Mutating a minibinder against a Pseudomonas DUF1652 protein

The target is a DUF1652 domain-containing protein from an unclassified Pseudomonas.

Target sequence: MFLSALELRNIIESSFLPKRCQCTLSPELSMTVKVYADSQTDNLDLFVTGIDASGLNGCREINELVAQLRTRQHQPHPMDFQPQPRMSKAL

Starting binder: PRIVIVRRRNRLYLEAVAEDGTRLRLERTRGGPIVGRMRAKSRRSSERLDRRALAAFQRAVAELNALPN

This is the structural model for those sequences.
């Protein structure tokens, strides 16, 4: 299957309609997907980045990615994380 | 903005909070993508916090992956 970067982005973004979705692809084939909660704010229901797009060369791989993204979008985030106070800080 | 990064085993977490209360939470499992969500108070803060927090988190991921474990 021969998909351009534009076709791939269109497939991903269309998978989340009617919600606004922005899919971007870097020259290094790292994909970022943002799914917005509404049109009035920049709240994100889903933000995923660092997706390795180099393996998205067939329908199976793309369908698996879309399914994973939709699952994360629709389930309560299991990362109700409780960062433990080791006092680690970003540089 | 206030940014806190915490590592637990093979997971890396980030929470960033801007001065207006815009909040971004990110998580990464080793070998996986970065996943998160944002509660934005303004578009300007969300755009600034998105870029700053993501860059810091990507640097932290790269630094931790370079260490032998």
């Amino acid at each position: 299957m021969f998909l351009s970067a534009l076709e791939l982005r269109n497939i991903i973004e269309s998978s989340f309609l009617p919600k606004r979705c922005q899919c971007t692809l870097s020259p290094e084939l790292s994909m970022t997907v943002k799914v917005y909660a509404d049109s009035q704010t920049d709240n994100l229901d889903l933000f995923v980045t660092g997706i390795d797009a180099s393996g998205l060369n067939g329908c199976r791989e793309i369908n698996e990615l879309v399914a994973q993204l939709r699952t994360r979008q629709h389930q309560p985030h299991p990362m109700d994380f409780q960062p433990q106070p080791r006092m680690s800080k970003a540089l | 903005p206030r940014i806190v990064i915490v590592r637990r085993r093979n997971r890396l977490y980030l929470e960033a909070v801007a001065e207006d209360g815009t909040r971004l939470r990110l998580e990464r499992t080793r070998g996986g993508p970065i996943v998160g969500r944002m509660r934005a108070k303004s578009r300007r803060s969300s755009e600034r916090l998105d870029r700053r927090a993501l860059a810091a988190f990507q640097r932290a991921v790269a630094e931790l992956n370079a260490l032998p474990n």

All structures and outcomes here are computer predictions, based on how a model rates the interface, and none has been measured.

The first variant changes the binder's glutamate 27 to glutamine and methionine 38 to lysine. Glu27 grazes target His77 and Met79, while Met38 lies against target Leu44 and pairs with its backbone. Predicted affinity decreases, and the starting design remains the baseline. The model cannot place the variant reliably, though a charged lysine may be a poor neighbour for leucine.

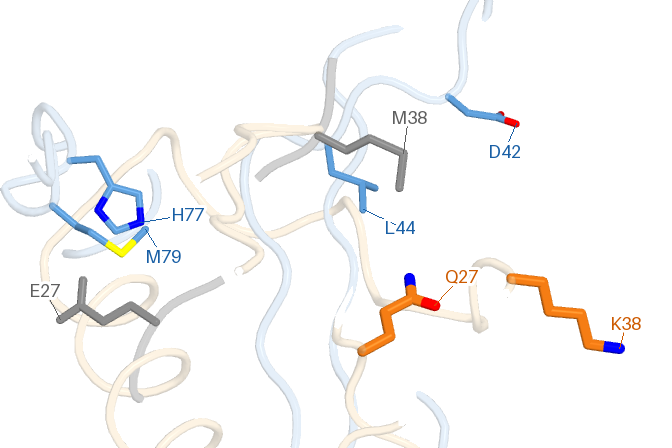
Glutamate 27 to glutamine and methionine 38 to lysine, overlaid on the earlier pose, with old side chains gray, new ones orange, and target Asp42, Leu44, His77 and Met79 blue. Dashes in these pictures mark polar contacts in a single prediction; the description keeps to bonds found in a majority of the models.

Next, tyrosine 13 to glycine is paired with glutamate 63 to lysine. Tyr13 rests on target Phe81, and Glu63 just reaches target Leu91. Computed binding is about the same, and neither mutation is kept. The pose is uncertain, so contacts cannot explain why losing the ring is tolerated.

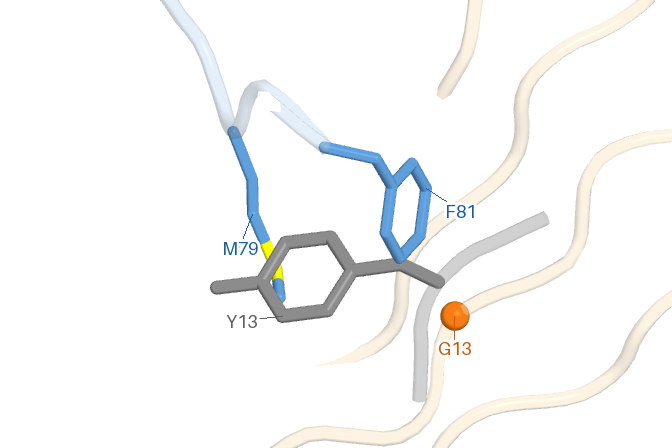
Tyrosine 13 to glycine, with target Met79 and Phe81.

Another variant combines glutamate 27 to tryptophan with asparagine 65 to aspartate. Glu27 skims target His77 and Met79, and Asn65 has no lasting target contact. This ranks better and becomes the baseline. Trp27 settles against target Pro78, binder Arg25 gains contact with target His77, and Asp65 stays out of the interface. Aromatic rings stack well on proline, a plausible reason, although this pair alone cannot assign credit.

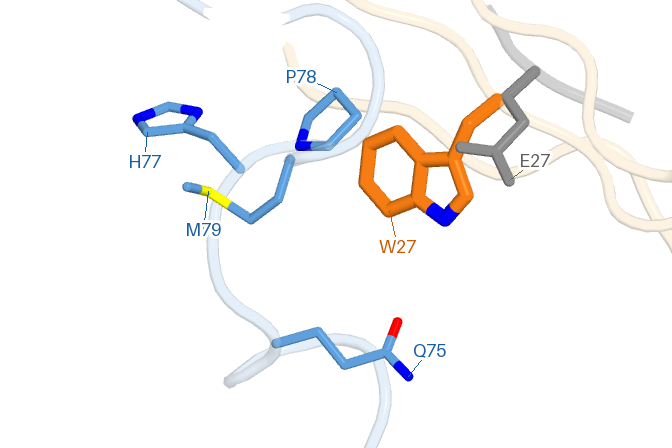
Glutamate 27 to tryptophan, with target Gln75, His77, Pro78 and Met79.

Arginine 11 to tyrosine alters a binder position with no stable target partner. The ranking hardly moves, and the baseline stands. Tyr11 reaches target Met79, but binder Arg25, Trp27 and Arg37 lose their respective contacts with target His77, Pro78 and Gln75. The gain and losses may cancel.

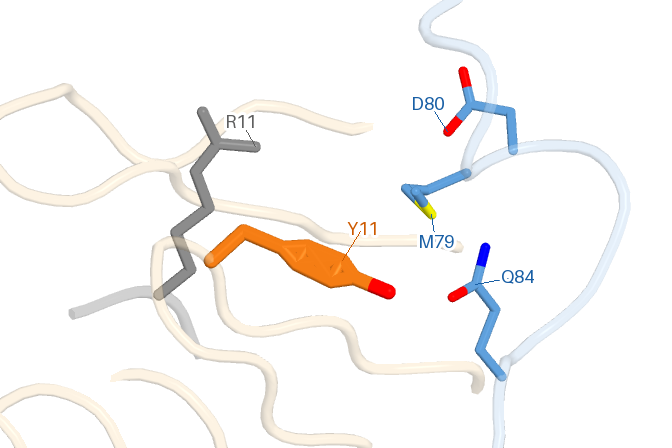
Arginine 11 to tyrosine, with target Met79, Asp80 and Gln84.

Proline 33 to glutamine and isoleucine 34 to leucine sit at the entry to the binder's fourth strand. Pro33 touches target Val48, while Ile34 leans on target Thr49 and hydrogen-bonds to it backbone to backbone. The predicted loss is large, with no dependable pose. Rigid proline and beta-branched isoleucine may hold this segment in shape for strand pairing.

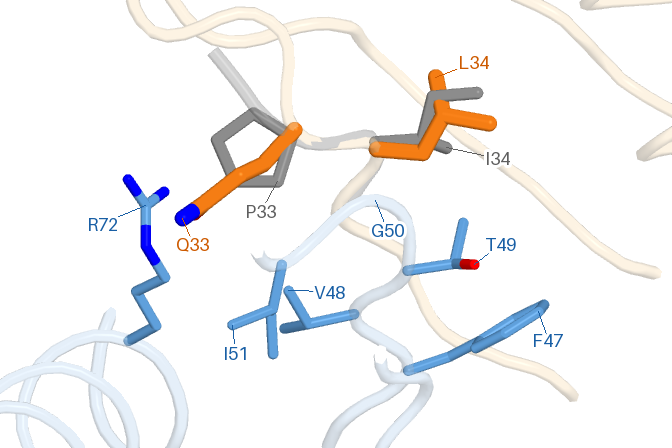
Proline 33 to glutamine and isoleucine 34 to leucine, with target Phe47 through Ile51 and Arg72.

Arginine 25 to glutamate comes with isoleucine 34 to histidine. In the baseline, Arg25 contacts target His77 and Ile34 pairs with target Thr49. Computed binding goes down sharply, and the binder's placement is unresolved. Both variants replacing Ile34 fare badly, which suggests that it matters, but each carries a second mutation.

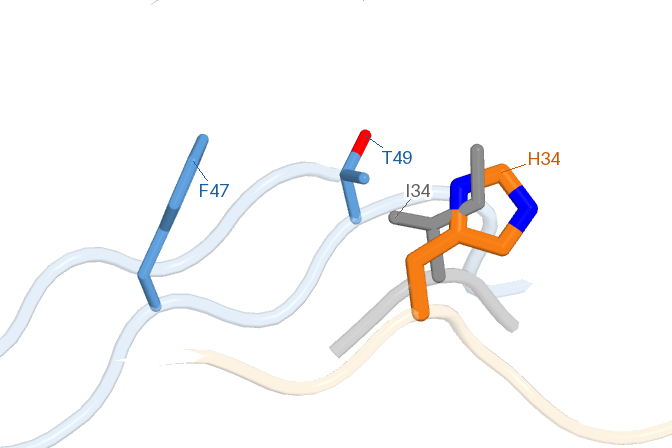
Isoleucine 34 to histidine, with target Phe47 and Thr49.

Glutamate 15 to arginine and arginine 28 to tyrosine replace residues that do not consistently meet the target. Predicted affinity increases, and both enter the baseline. Arg15 now lies on target Phe81, while Tyr28 remains outside the interface. Arginine's flat, cationic end suits an aromatic face, though an indirect contribution from Tyr28 is also possible.

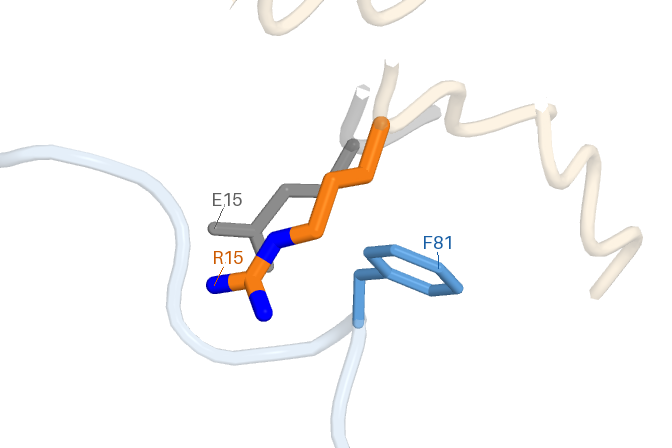
Glutamate 15 to arginine, with target Phe81.

Tryptophan 27 to glutamate removes the ring that rests on target Pro78 and restores the original residue. The variant ranks worse, so tryptophan stays. Glu27 finds no steady partner, binder Val6 and Arg15 leave target Phe81, and binder Arg37 loses its hydrogen bond to the backbone of target Gln75. This reversal isolates the value of Trp27, which may steady the whole target loop.

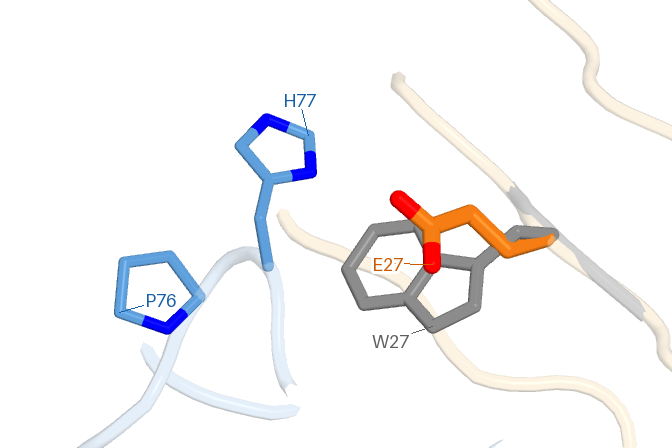
Tryptophan 27 to glutamate, with the old binder overlaid on the new pose near target Pro76 and His77.

Leucine 14 to alanine is tested with serine 46 to glutamine. Leu14 brushes target Phe81, and Ser46 lightly touches target Asp42. The result is a poorer predicted binder. Ala14 has no persistent contact, Gln46 only grazes target Tyr36, Asp42 and Leu44, and binder Arg37 gains a hydrogen bond to the backbone of target Arg72. These contacts explain little; shortening Leu14 may weaken the binder's own packing.

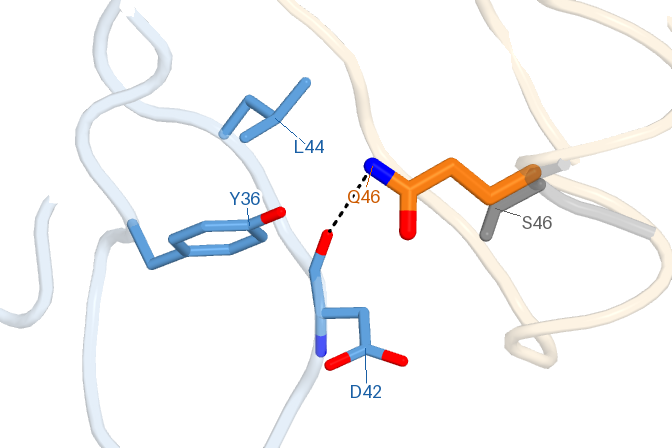
Serine 46 to glutamine, with target Tyr36, Asp42 and Leu44.

Valine 6 to leucine and glycine 36 to leucine both add bulk. Val6 contacts target Phe81, and Gly36 pairs with the backbone of target Phe47. Predicted affinity decreases greatly, and no trustworthy pose emerges. One possibility is that the paired strands leave no room for a side chain at position 36.

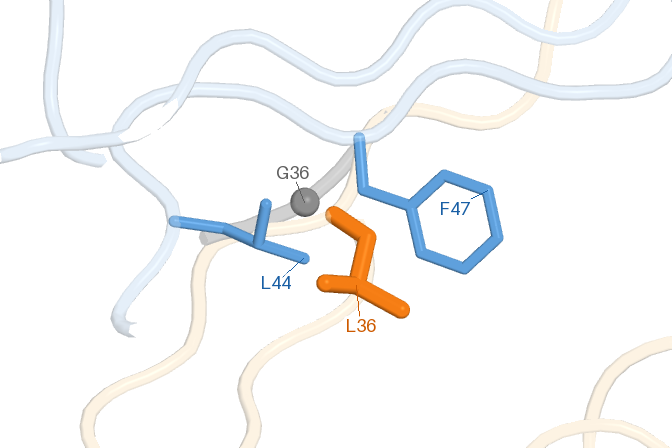
Glycine 36 to leucine, with target Leu44 and Phe47.

Leucine 14 to glutamate changes a second-strand residue that only skims target Phe81. It ranks far worse, and the model settles on no clear complex. So large an effect from so marginal a contact suggests that Leu14 supports the binder's fold, where a charge would be more disruptive than the earlier alanine.

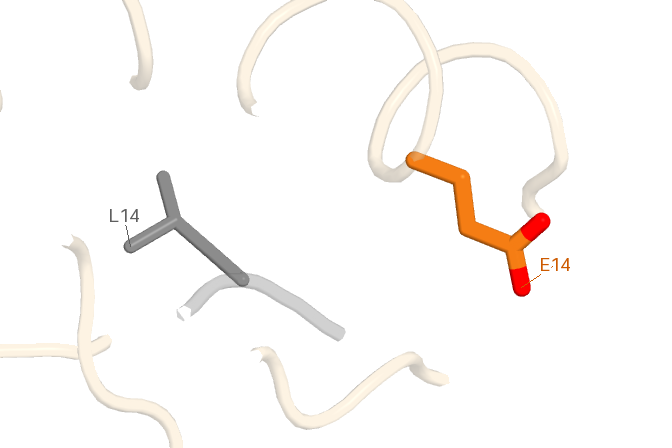
Leucine 14 to glutamate, overlaid on the earlier pose, with no target residue near enough to draw.

Aspartate 50 to leucine replaces a residue of the binder's helix that forms a salt bridge with target Lys34. Computed binding goes up substantially, making this the baseline. Leu50 gives up the bridge and presses against target Phe47. Covering an aromatic ring with a nonpolar side chain is probably worth more than an ion pair that must compete with water.

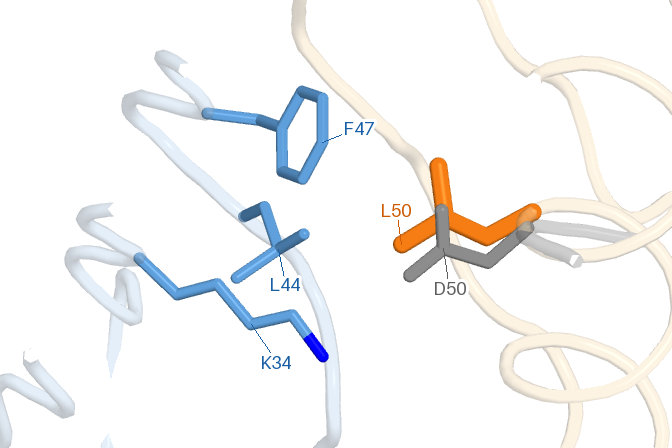
Aspartate 50 to leucine, with target Lys34, Leu44 and Phe47.

Leucine 50 to aspartate and aspartate 65 to asparagine restore two starting residues. Leu50 covers target Phe47, whereas Asp65 has no regular target partner. A large predicted loss follows. Asp50 regains the salt bridge to target Lys34 and Asn65 stays unengaged, reinforcing the inference that this spot favors hydrophobic packing.

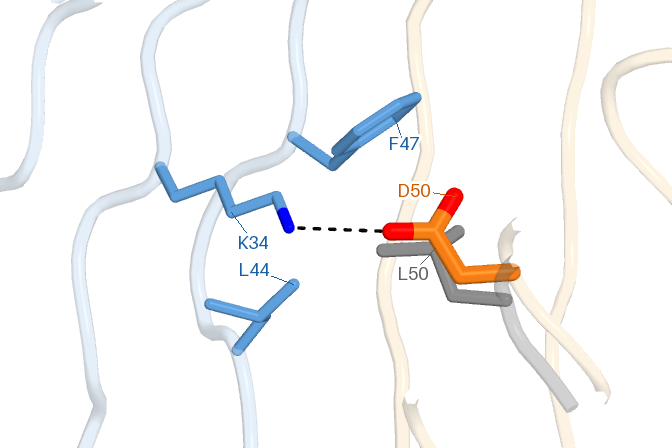
Leucine 50 to aspartate, with target Lys34, Leu44 and Phe47.

Arginine 25 to methionine accompanies valine 35 to methionine. In this baseline Arg25 has no stable target contact, and Val35 sits against target Val48 and Arg72. The pair ranks worse. Met35 keeps those neighbours and Met25 gains none, but binder Arg37 loses its hydrogen bond to the backbone of target Gln73. A longer side chain at position 35 may shift the strand.

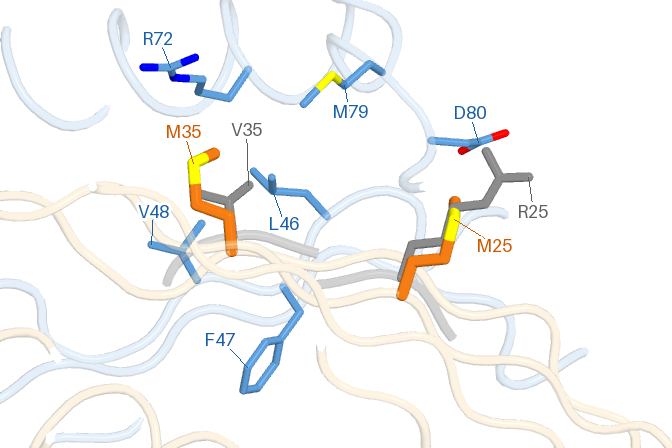
Valine 35 to methionine and arginine 25 to methionine, with target Leu46 through Val48, Arg72, Met79 and Asp80.

Glycine 36 to tyrosine and arginine 37 to tyrosine alter adjacent positions. Gly36 pairs with target Phe47, while Arg37 lies along target Asp45 and hydrogen-bonds to the backbones of that residue and target Gln73. Computed binding goes down steeply, without a reliable pose. Crowding at position 36, loss of arginine's hydrogen bonds, or both could be responsible.

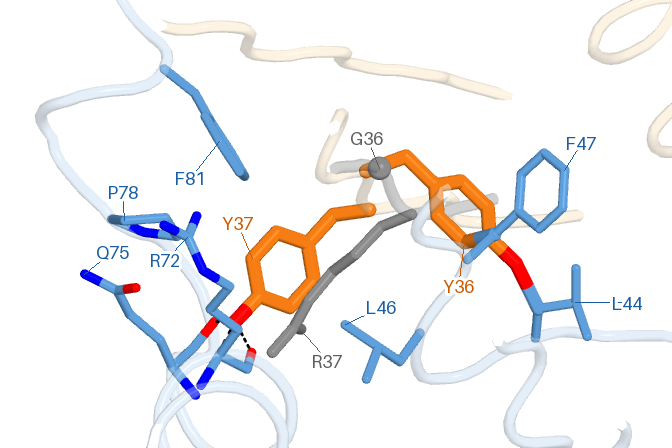
Glycine 36 to tyrosine and arginine 37 to tyrosine, with target residues including Leu44, Phe47, Arg72 and Gln75.

Valine 6 to lysine is combined with arginine 39 to glutamine. Val6 touches target Phe81, and Arg39 just reaches target Asn43. Predicted affinity is essentially unchanged, and neither mutation is adopted. Lys6 loses the contact and Gln39 still grazes Asn43. Binder Arg15 and Arg25 form salt bridges with target Asp80, and Arg25 meets target His77, which may compensate.

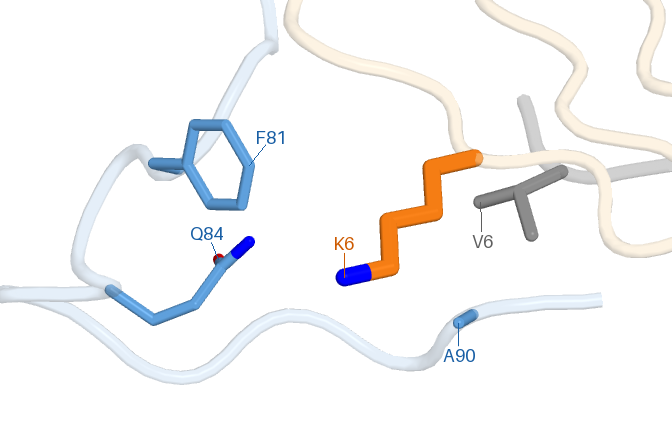
Valine 6 to lysine, with target Phe81, Gln84 and Ala90.

Valine 6 to isoleucine and methionine 38 to tyrosine enlarge residues that rest on target Phe81 and Leu44, respectively. This is a much poorer predicted binder. Ile6 loses its contact, while Tyr38 keeps both packing and backbone pairing with Leu44. The contacts do not explain the size of the drop, since the previous variant also lost the position 6 contact.

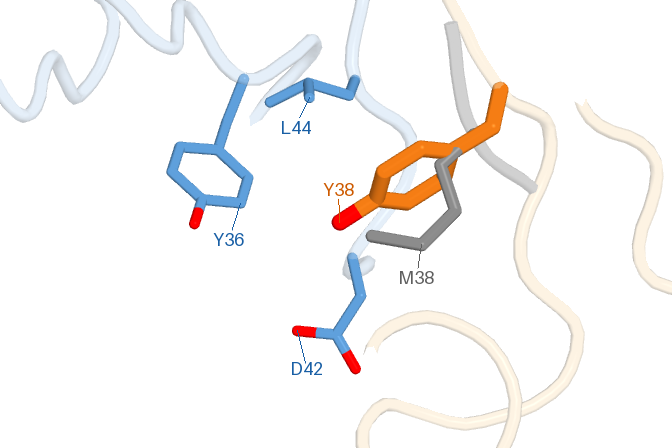
Methionine 38 to tyrosine, with target Tyr36, Asp42 and Leu44.

Arginine 15 to histidine comes with serine 46 to tyrosine. Arg15 lies on target Phe81, and Ser46 brushes target Asp42. The outcome is a predicted loss. Tyr46 hydrogen-bonds to target Lys34 and Tyr36 and touches target Asp42 and Leu44, while binder Arg39 gains contact with target Asn43 and a salt bridge to target Asp45. However, His15 leaves Phe81, and binder Arg43 loses a backbone hydrogen bond to Asp42. The added contacts apparently do not make up for those lost.

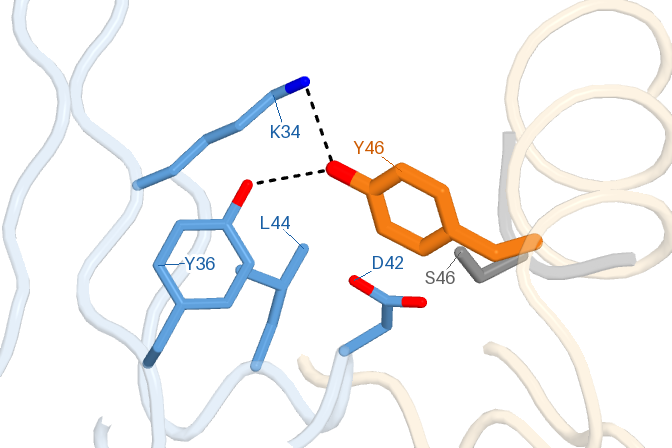
Serine 46 to tyrosine, with target Lys34, Tyr36, Asp42 and Leu44.

Valine 35 to threonine and glycine 36 to tryptophan both lie in the fourth strand. Val35 contacts target Val48 and Arg72, and Gly36 pairs with target Phe47. The variant ranks far worse and cannot be placed with confidence. Every bulky replacement of Gly36 accompanies a large predicted loss, consistent with crowding, although none is tested alone.

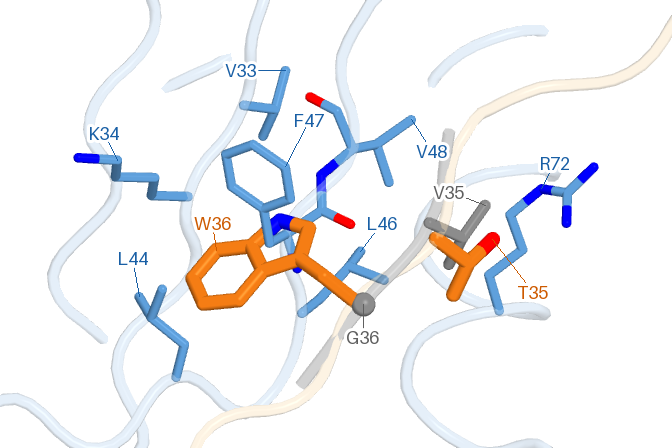
Valine 35 to threonine and glycine 36 to tryptophan, overlaid on the earlier pose, with target residues including Leu44, Phe47, Val48 and Arg72.

The best design overall carries glutamate 15 to arginine, glutamate 27 to tryptophan, arginine 28 to tyrosine, aspartate 50 to leucine and asparagine 65 to aspartate. It ranks far better than the start, and its interface is confidently predicted.

Final binder: PRIVIVRRRNRLYLRAVAEDGTRLRLWYTRGGPIVGRMRAKSRRSSERLLRRALAAFQRAVAELDALPN

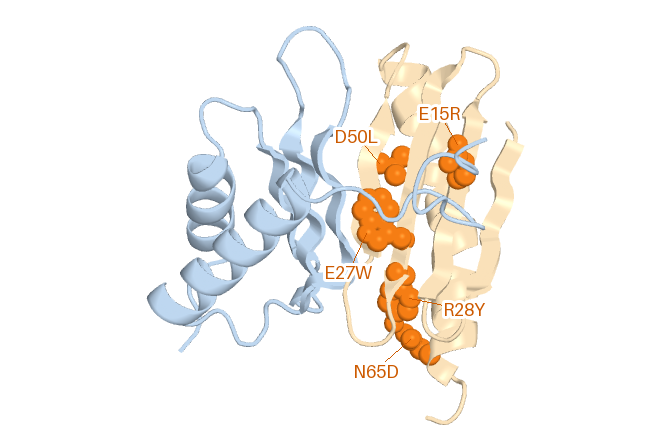
The final complex, with the target pale blue, the binder pale orange and side chains that differ from the start as orange spheres.

The predictions favor a binder that pairs a strand with the target, joining binder Ile34, Gly36 and Met38 to the backbones of target Thr49, Phe47 and Leu44. Judging from paired mutations, this segment does best with proline at 33, beta-branched nonpolar residues at 34 and 35, glycine at 36, a hydrogen-bonding arginine at 37 and a flexible nonpolar residue at 38.

Around that strand, the clearest predicted preferences are for leucine at 50, which joins binder Leu26 and Leu54 on target Phe47, and tryptophan at 27, against target His77 and Pro78. Arginine at 15 probably helps by covering target Phe81, whereas binder Tyr28 and Asp65 have no demonstrated benefit of their own. The predictions argue against acidic residues at binder positions 14, 27 and 50, against bulk at 36, and against adding new contacts at the expense of established ones.